Client: The target is bacterial adenosylcobinamide kinase: MSRIVLVTGGARSGKSRLAEGMALAYGDPLGYVATGRAGDGEMAERIARHRQRRGSMWQTMEEPLLLKEVIVGHDGYFKAILVDCVTLWLSNLLFAHNDRGRVLDEVRELADVLPNLATPLVLVTNEVGAGIVPENALARTFRDLAGEANQILASAADEVHVAMCGLPLKLKG

The starting nanobody, numbered sequentially along its chain, is: DVQLQESGGGLVQAGGSLRLSCAASGSISSFRSVGWWRQAPGKEREFVARIYSSGAKYLADSVKGRFTISIDSAENTLALQMNRLKPEDTAVYYCFALDEDNYWGQGTQVTVSS

Predicted complex (target, then binder):
Amino acid sequence: MSRIVLVTGGARSGKSRLAEGMALAYGDPLGYVATGRAGDGEMAERIARHRQRRGSMWQTMEEPLLLKEVIVGHDGYFKAILVDCVTLWLSNLLFAHNDRGRVLDEVRELADVLPNLATPLVLVTNEVGAGIVPENALARTFRDLAGEANQILASAADEVHVAMCGLPLKLKG
Amino acid sequence: DVQLQESGGGLVQAGGSLRLSCAASGSISSFRSVGWWRQAPGKEREFVARIYSSGAKYLADSVKGRFTISIDSAENTLALQMNRLKPEDTAVYYCFALDEDNYWGQGTQVTVSS
Repeated sequence: MSRIVLVTGGARSGKSRLAEGMALAYGDPLGYVATGRAGDGEMAERIARHRQRRGSMWQTMEEPLLLKEVIVGHDGYFKAILVDCVTLWLSNLLFAHNDRGRVLDEVRELADVLPNLATPLVLVTNEVGAGIVPENALARTFRDLAGEANQILASAADEVHVAMCGLPLKLKG
Repeated sequence: DVQLQESGGGLVQAGGSLRLSCAASGSISSFRSVGWWRQAPGKEREFVARIYSSGAKYLADSVKGRFTISIDSAENTLALQMNRLKPEDTAVYYCFALDEDNYWGQGTQVTVSS
């Protein structure tokens, strides 16, 4: 039975380190799905770190949009898959579709596949509404969308963890 | 031990059709999922299609609308119907089954000529 874990937190909360540690516990090989584009400086650094570790352990898959498809296509191929991150995936979808309804449909489709998976999956996301928020309409739309998406994914996950101040707290499971 | 055997590969002209079959030594419906991957020369193995025991089907974007995956319970076989074949579809096609472990067939060659 696969374990679906959602790890959330704010910027610099320790959430990536927590999520990586959870994935590593499953062994080798591991899948790392990068949803950000390589041109994003922060994402480029994350991708470089995981590629530096990739010897026999990590295989990096860059996929900004087709997250469900990458996960389903590699089900059973890795000991675990780490997705870094849901927040950037949502941003990419909103930019591509400019339609929050279509973005939420994609999220629901991902959530619907999770019970079928045999591969443990660790999803990293953000607590977007907990920070300083820009006043523009697109930022407000994204904040609400990310909150709704996190609820959908948390409902489908077996465990939900939040990282705050470098400390983990289990919210579900 | 699970044994998977593919059949139905061959040479076909672009635009043509082929049907691949995969026979399993055990009940094909007992797996969590079954499906197809392919590997072209010099490229990494890539996902083609999968069907879960729930009945949910997933296909790679590159083959959606052209390929259909199905299970024939009476014959205990997994099938991949491939229509409107392109030279890019040339590859060795592997049957794949997933339970607690993963299992692969030995592959069948599909060659699509222009």

Consultant: Every structure and binding effect here is computed rather than measured.

Client: Does arginine 32 to tryptophan impair binding?

Consultant: Yes, predicted binding is impaired. In the binder's CDR1, Arg32 hydrogen-bonds to the backbone of target Leu117 and rests against Ala118. Tryptophan keeps only the Ala118 contact, so the missing bond probably matters. Binder Tyr58 also leaves target Lys68.

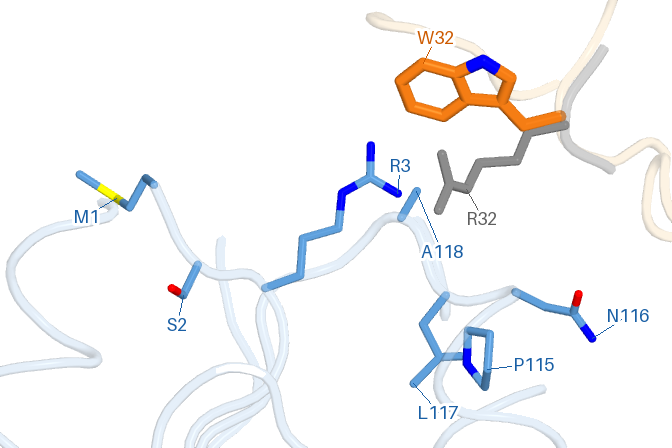
Arginine 32 to tryptophan near target Leu117 and Ala118, with the old side chain gray, the new one orange and target residues blue. Here and below, any dashes link polar atoms that lie close in one sampled model; the text counts only contacts that most of the models share.

Client: Which way does binding move with arginine 32 to tyrosine?

Consultant: Downward, in the prediction. Tyrosine makes no lasting target contact, giving up both Leu117 and Ala118, and binder Tyr58 again leaves Lys68. A large ring seems a poor replacement for arginine's flexible reach to this loop.

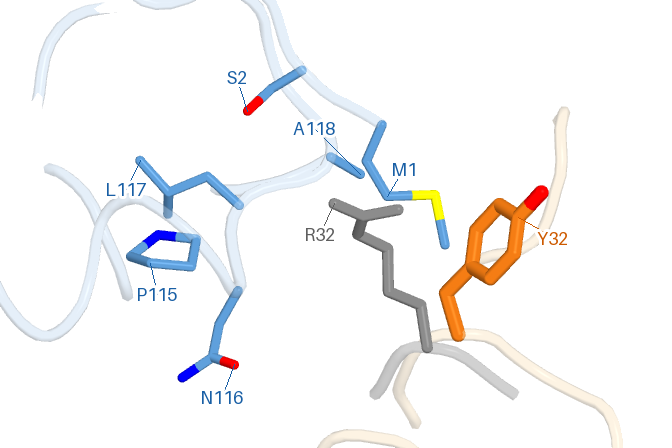
Arginine 32 to tyrosine near target Leu117 and Ala118.

Client: With tyrosine 52 to arginine and tyrosine 58 to phenylalanine, would binding remain the same?

Consultant: No, it is predicted to fall sharply. In the running best, these CDR2 tyrosines share target Val72. Tyr52 also touches Asn116 and hydrogen-bonds to Asp75, while Tyr58 lies against Lys68 and Val113. The variant has no reliable modelled placement, and this pair alone cannot show which substitution is responsible.

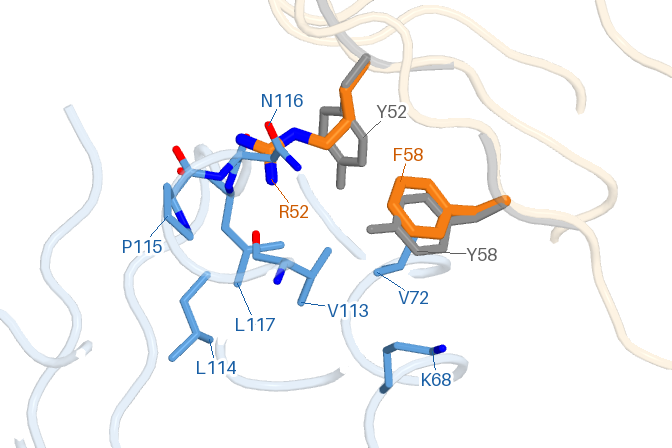
Tyrosine 52 to arginine and tyrosine 58 to phenylalanine, laid onto the earlier pose near target Lys68, Val72, Val113 and Asn116.

Client: Does tyrosine 52 to arginine alone weaken the binder's hold?

Consultant: Yes, the predicted hold is far weaker, again without a dependable pose. Arginine could in principle pair with target Asp75, but apparently cannot replace a flat ring against Val72 and Asn116. This substitution suffices for a large loss, leaving the effect of Phe58 unknown.

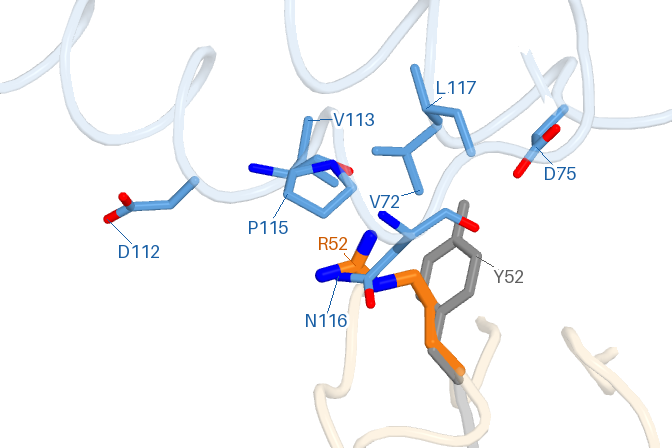
Tyrosine 52 to arginine, laid onto the earlier pose near target Val72, Asp75 and Asn116.

Client: Do serine 54 to asparagine and alanine 56 to serine impair binding?

Consultant: No, predicted binding stays about level. In CDR2, Ser54 hydrogen-bonds to target Asn116, which Ala56 only grazes. Asn54 merely brushes that residue, and Ser56 makes no stable contact. Binder Asp61 also ends its like-charge encounter with target Glu69, so either the lost bond matters little or that relief offsets it.

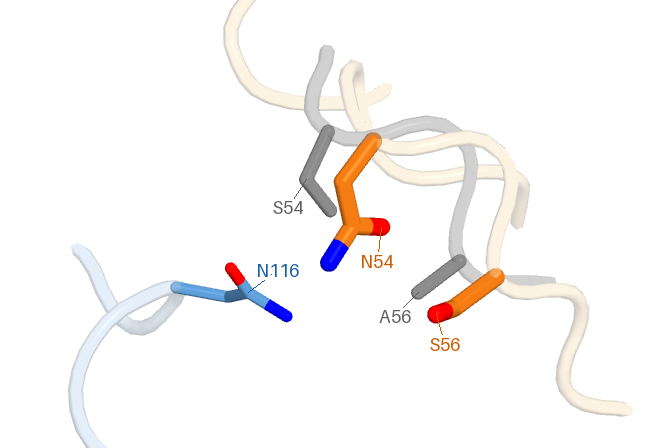
Serine 54 to asparagine and alanine 56 to serine near target Asn116.

Client: What direction does binding take with arginine 32 to lysine and asparagine 102 to aspartate?

Consultant: Downward: computed binding deteriorates. Lysine keeps the positive charge and the contact with target Ala118, but not the bond to Leu117. In CDR3, Asn102 bonds to the backbone of target Gly76, whereas aspartate, lacking a side-chain hydrogen-bond donor, hardly reaches it. Either substitution could contribute.

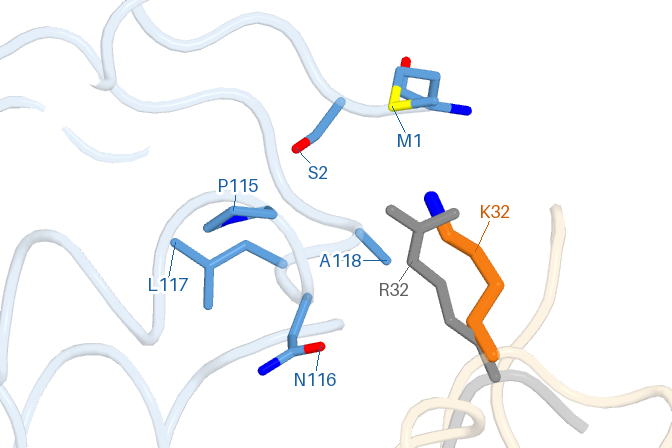
Arginine 32 to lysine near target Leu117 and Ala118.

Client: If alanine 56 to serine were the only difference from the running best, would binding remain the same?

Consultant: Yes, roughly, as modelled. Both side chains only skim target Asn116, so the added hydroxyl seems to find no useful partner. The starting design remains the running best.

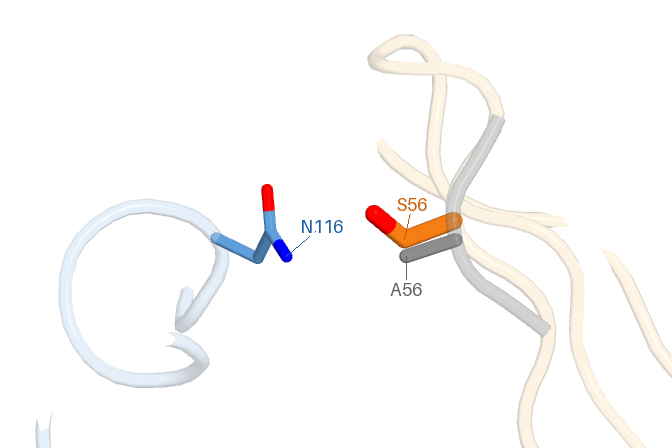
Alanine 56 to serine near target Asn116.

Client: Does tyrosine 52 to threonine loosen the hold?

Consultant: Yes, the predicted hold is greatly reduced, and no trustworthy pose emerges. Threonine keeps a hydroxyl but is probably too short to reach target Asp75 while covering Val72 and Asn116. Like arginine, it lacks the ring.

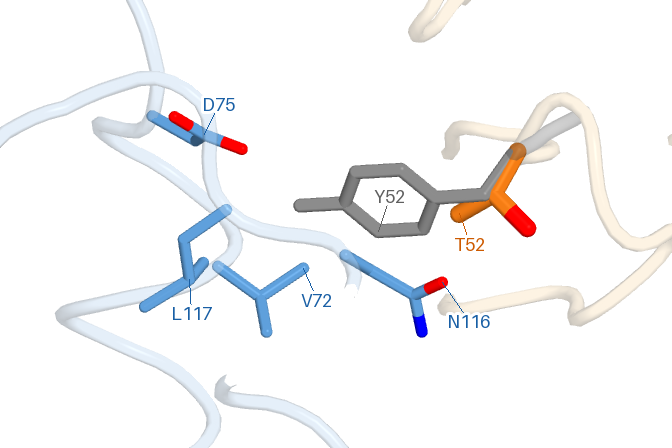
Tyrosine 52 to threonine, laid onto the earlier pose near target Val72, Asp75 and Asn116.

Client: Does arginine 32 to histidine impair binding?

Consultant: No, it improves predicted binding and joins the running best. Histidine keeps target Ala118 and hydrogen-bonds to the backbone of Asn116 instead of Leu117. Its compact polar ring seems to supply the backbone bond that tryptophan, tyrosine and lysine miss. Elsewhere, binder Phe47 gains contact with Val72, Tyr58 bonds to Asn116, and Asp61 forms a backbone hydrogen bond with Glu69.

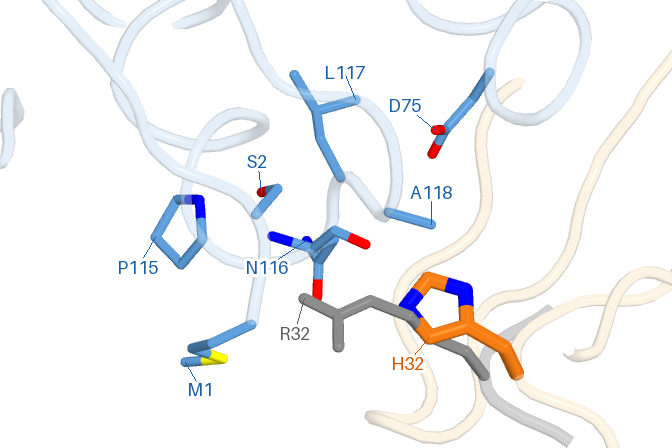
Arginine 32 to histidine near target Asn116, Leu117 and Ala118.

Client: Which way does binding go with glutamate 100 to glycine?

Consultant: Upward, by prediction, so Gly100 is carried forward alongside His32. Neither residue at this CDR3 position keeps contact with the target, so contacts do not explain the gain. Removing a charge or freeing the loop might help.

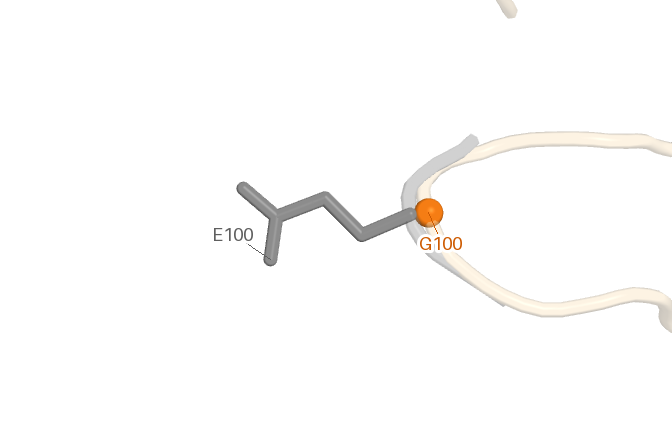
Glutamate 100 to glycine, with no target residue close enough to be drawn.

Client: Would binding remain the same with serine 54 to threonine?

Consultant: Yes, it is expected to be about the same. Threonine preserves the hydroxyl and the bond to target Asn116, and its extra methyl group seems to add nothing. The running best keeps serine.

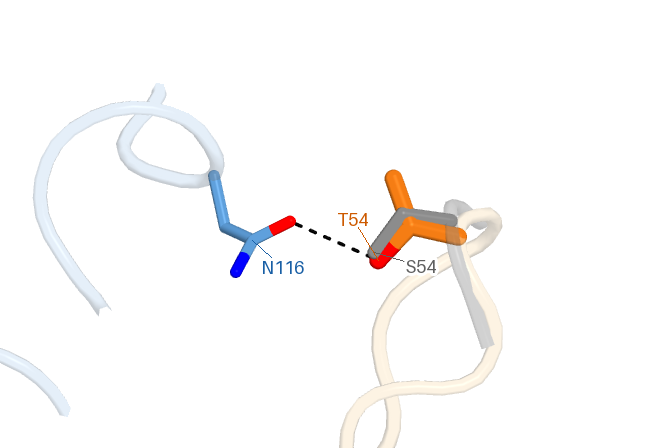
Serine 54 to threonine near target Asn116.

Client: Do arginine 50 to valine and tyrosine 58 to methionine reduce the hold?

Consultant: Yes, the modelled hold drops steeply. Arg50, in CDR2, bonds to the backbone of target Val72 and Asp75, while valine cannot donate such bonds and scarcely meets Val72. Met58 keeps Lys68 and Val72 and adds Glu69, but loses Val113 and the bond to Asn116.

Binder Tyr52 also loses its bond to Asp75. It gains Val113, and binder Asp61 gains a salt bridge with Lys68 and contact with Glu69, but these apparently fail to compensate. Neither substitution can be singled out.

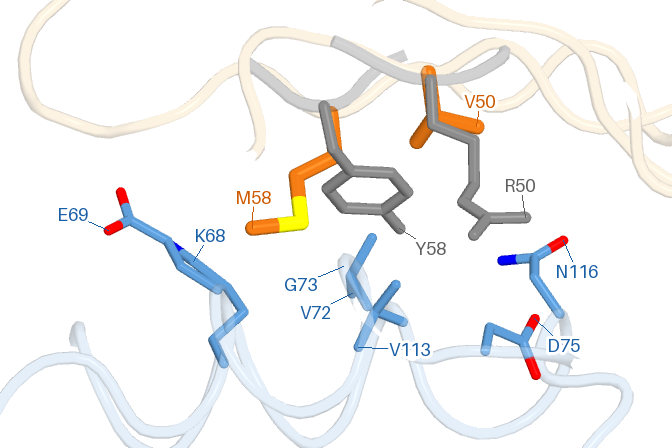
Arginine 50 to valine and tyrosine 58 to methionine near target Lys68, Val72, Asp75 and Asn116.

Client: Do leucine 98 to proline and asparagine 102 to proline impair binding?

Consultant: Yes, severely, in the prediction. In CDR3, Leu98 sits against target Gly76 and Asn102 bonds to its backbone. Pro98 only grazes Asp75 and Gly76, Pro102 has no lasting contact, and binder Tyr58 leaves Lys68. Proline restricts the backbone, so either substitution may distort the loop.

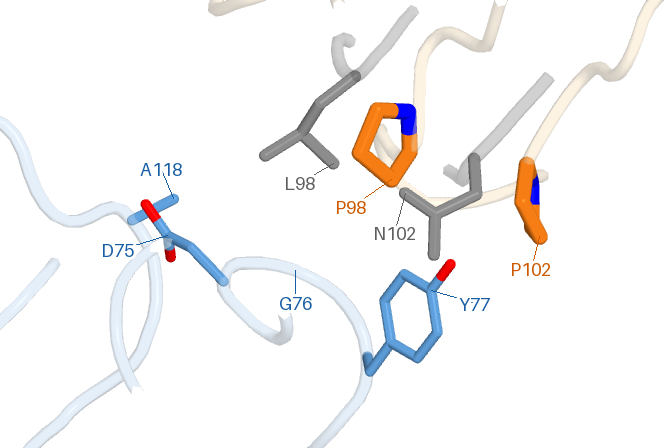
Leucine 98 to proline and asparagine 102 to proline near target Asp75 and Gly76.

Client: With His32 and Gly100 in place, which way does tyrosine 52 to arginine move binding?

Consultant: Far downward, as computed. Tyr52 here bonds to target Asp75 and leans on Asn116, and arginine again yields no reliable pose. The gains elsewhere do not appear to make this tyrosine dispensable.

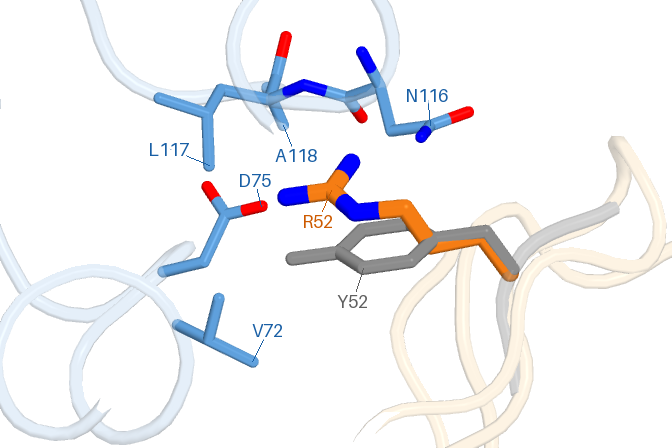
Tyrosine 52 to arginine, laid onto the earlier pose near target Asp75 and Asn116.

Client: With serine 53 to asparagine and asparagine 102 to glycine, would binding remain the same?

Consultant: No, it is predicted to increase, and both are carried forward. Position 53, in CDR2, has no stable target contact before or after, and Gly102 gives up the bond to target Gly76. However, framework Trp37 gains a bond to the backbone of target Gly73, and binder Tyr52 settles against Asp75. The benefit may therefore be indirect, and neither substitution can take sole credit.

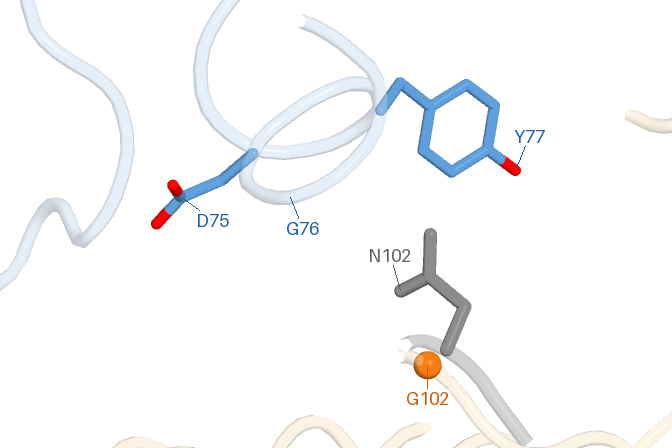
Asparagine 102 to glycine near target Asp75, Gly76 and Tyr77.

Client: Which design is best overall?

Consultant: The one with His32, Asn53, Gly100 and Gly102, which has a confidently modelled interface and far better predicted binding than the start: DVQLQESGGGLVQAGGSLRLSCAASGSISSFHSVGWWRQAPGKEREFVARIYNSGAKYLADSVKGRFTISIDSAENTLALQMNRLKPEDTAVYYCFALDGDGYWGQGTQVTVSS

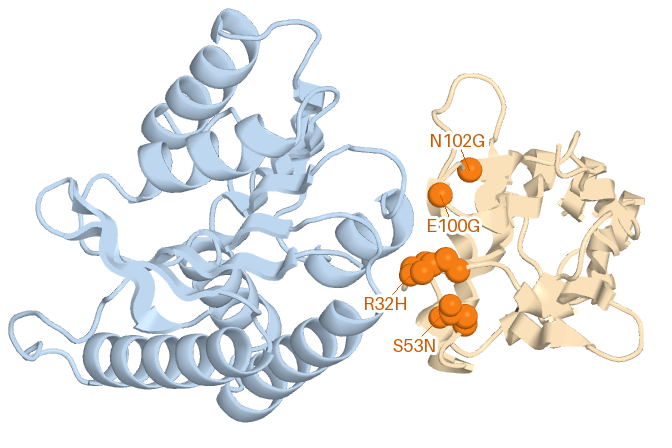
The whole final complex, with the target pale blue, the binder pale orange and side chains that differ from the start as orange spheres.

Client: What does this target want from a binder?

Consultant: The predictions favor aromatic packing combined with hydrogen bonds, many to the target's backbone. Tyrosine at binder position 52 has the clearest support, its ring and hydroxyl engaging target Asn116 and Asp75. Histidine is favored at 32, bonding to the backbone of Asn116 and touching Ala118.

Arg50 supplies backbone bonds at Val72 and Asp75, Tyr58 covers helical Lys68, Val72 and Val113, and Leu98 meets Gly76, although these three are changed only in paired substitutions. Framework Trp37 and Phe47, never varied, lie against the helix around Gly73. Position 54 accepts serine or threonine, and glycine suits 100 and, alongside Asn53, 102.

The predictions argue against arginine or threonine at 52 and large aromatics at 32. They also disfavor three pairs: Lys32 with Asp102, Val50 with Met58, and prolines at 98 and 102.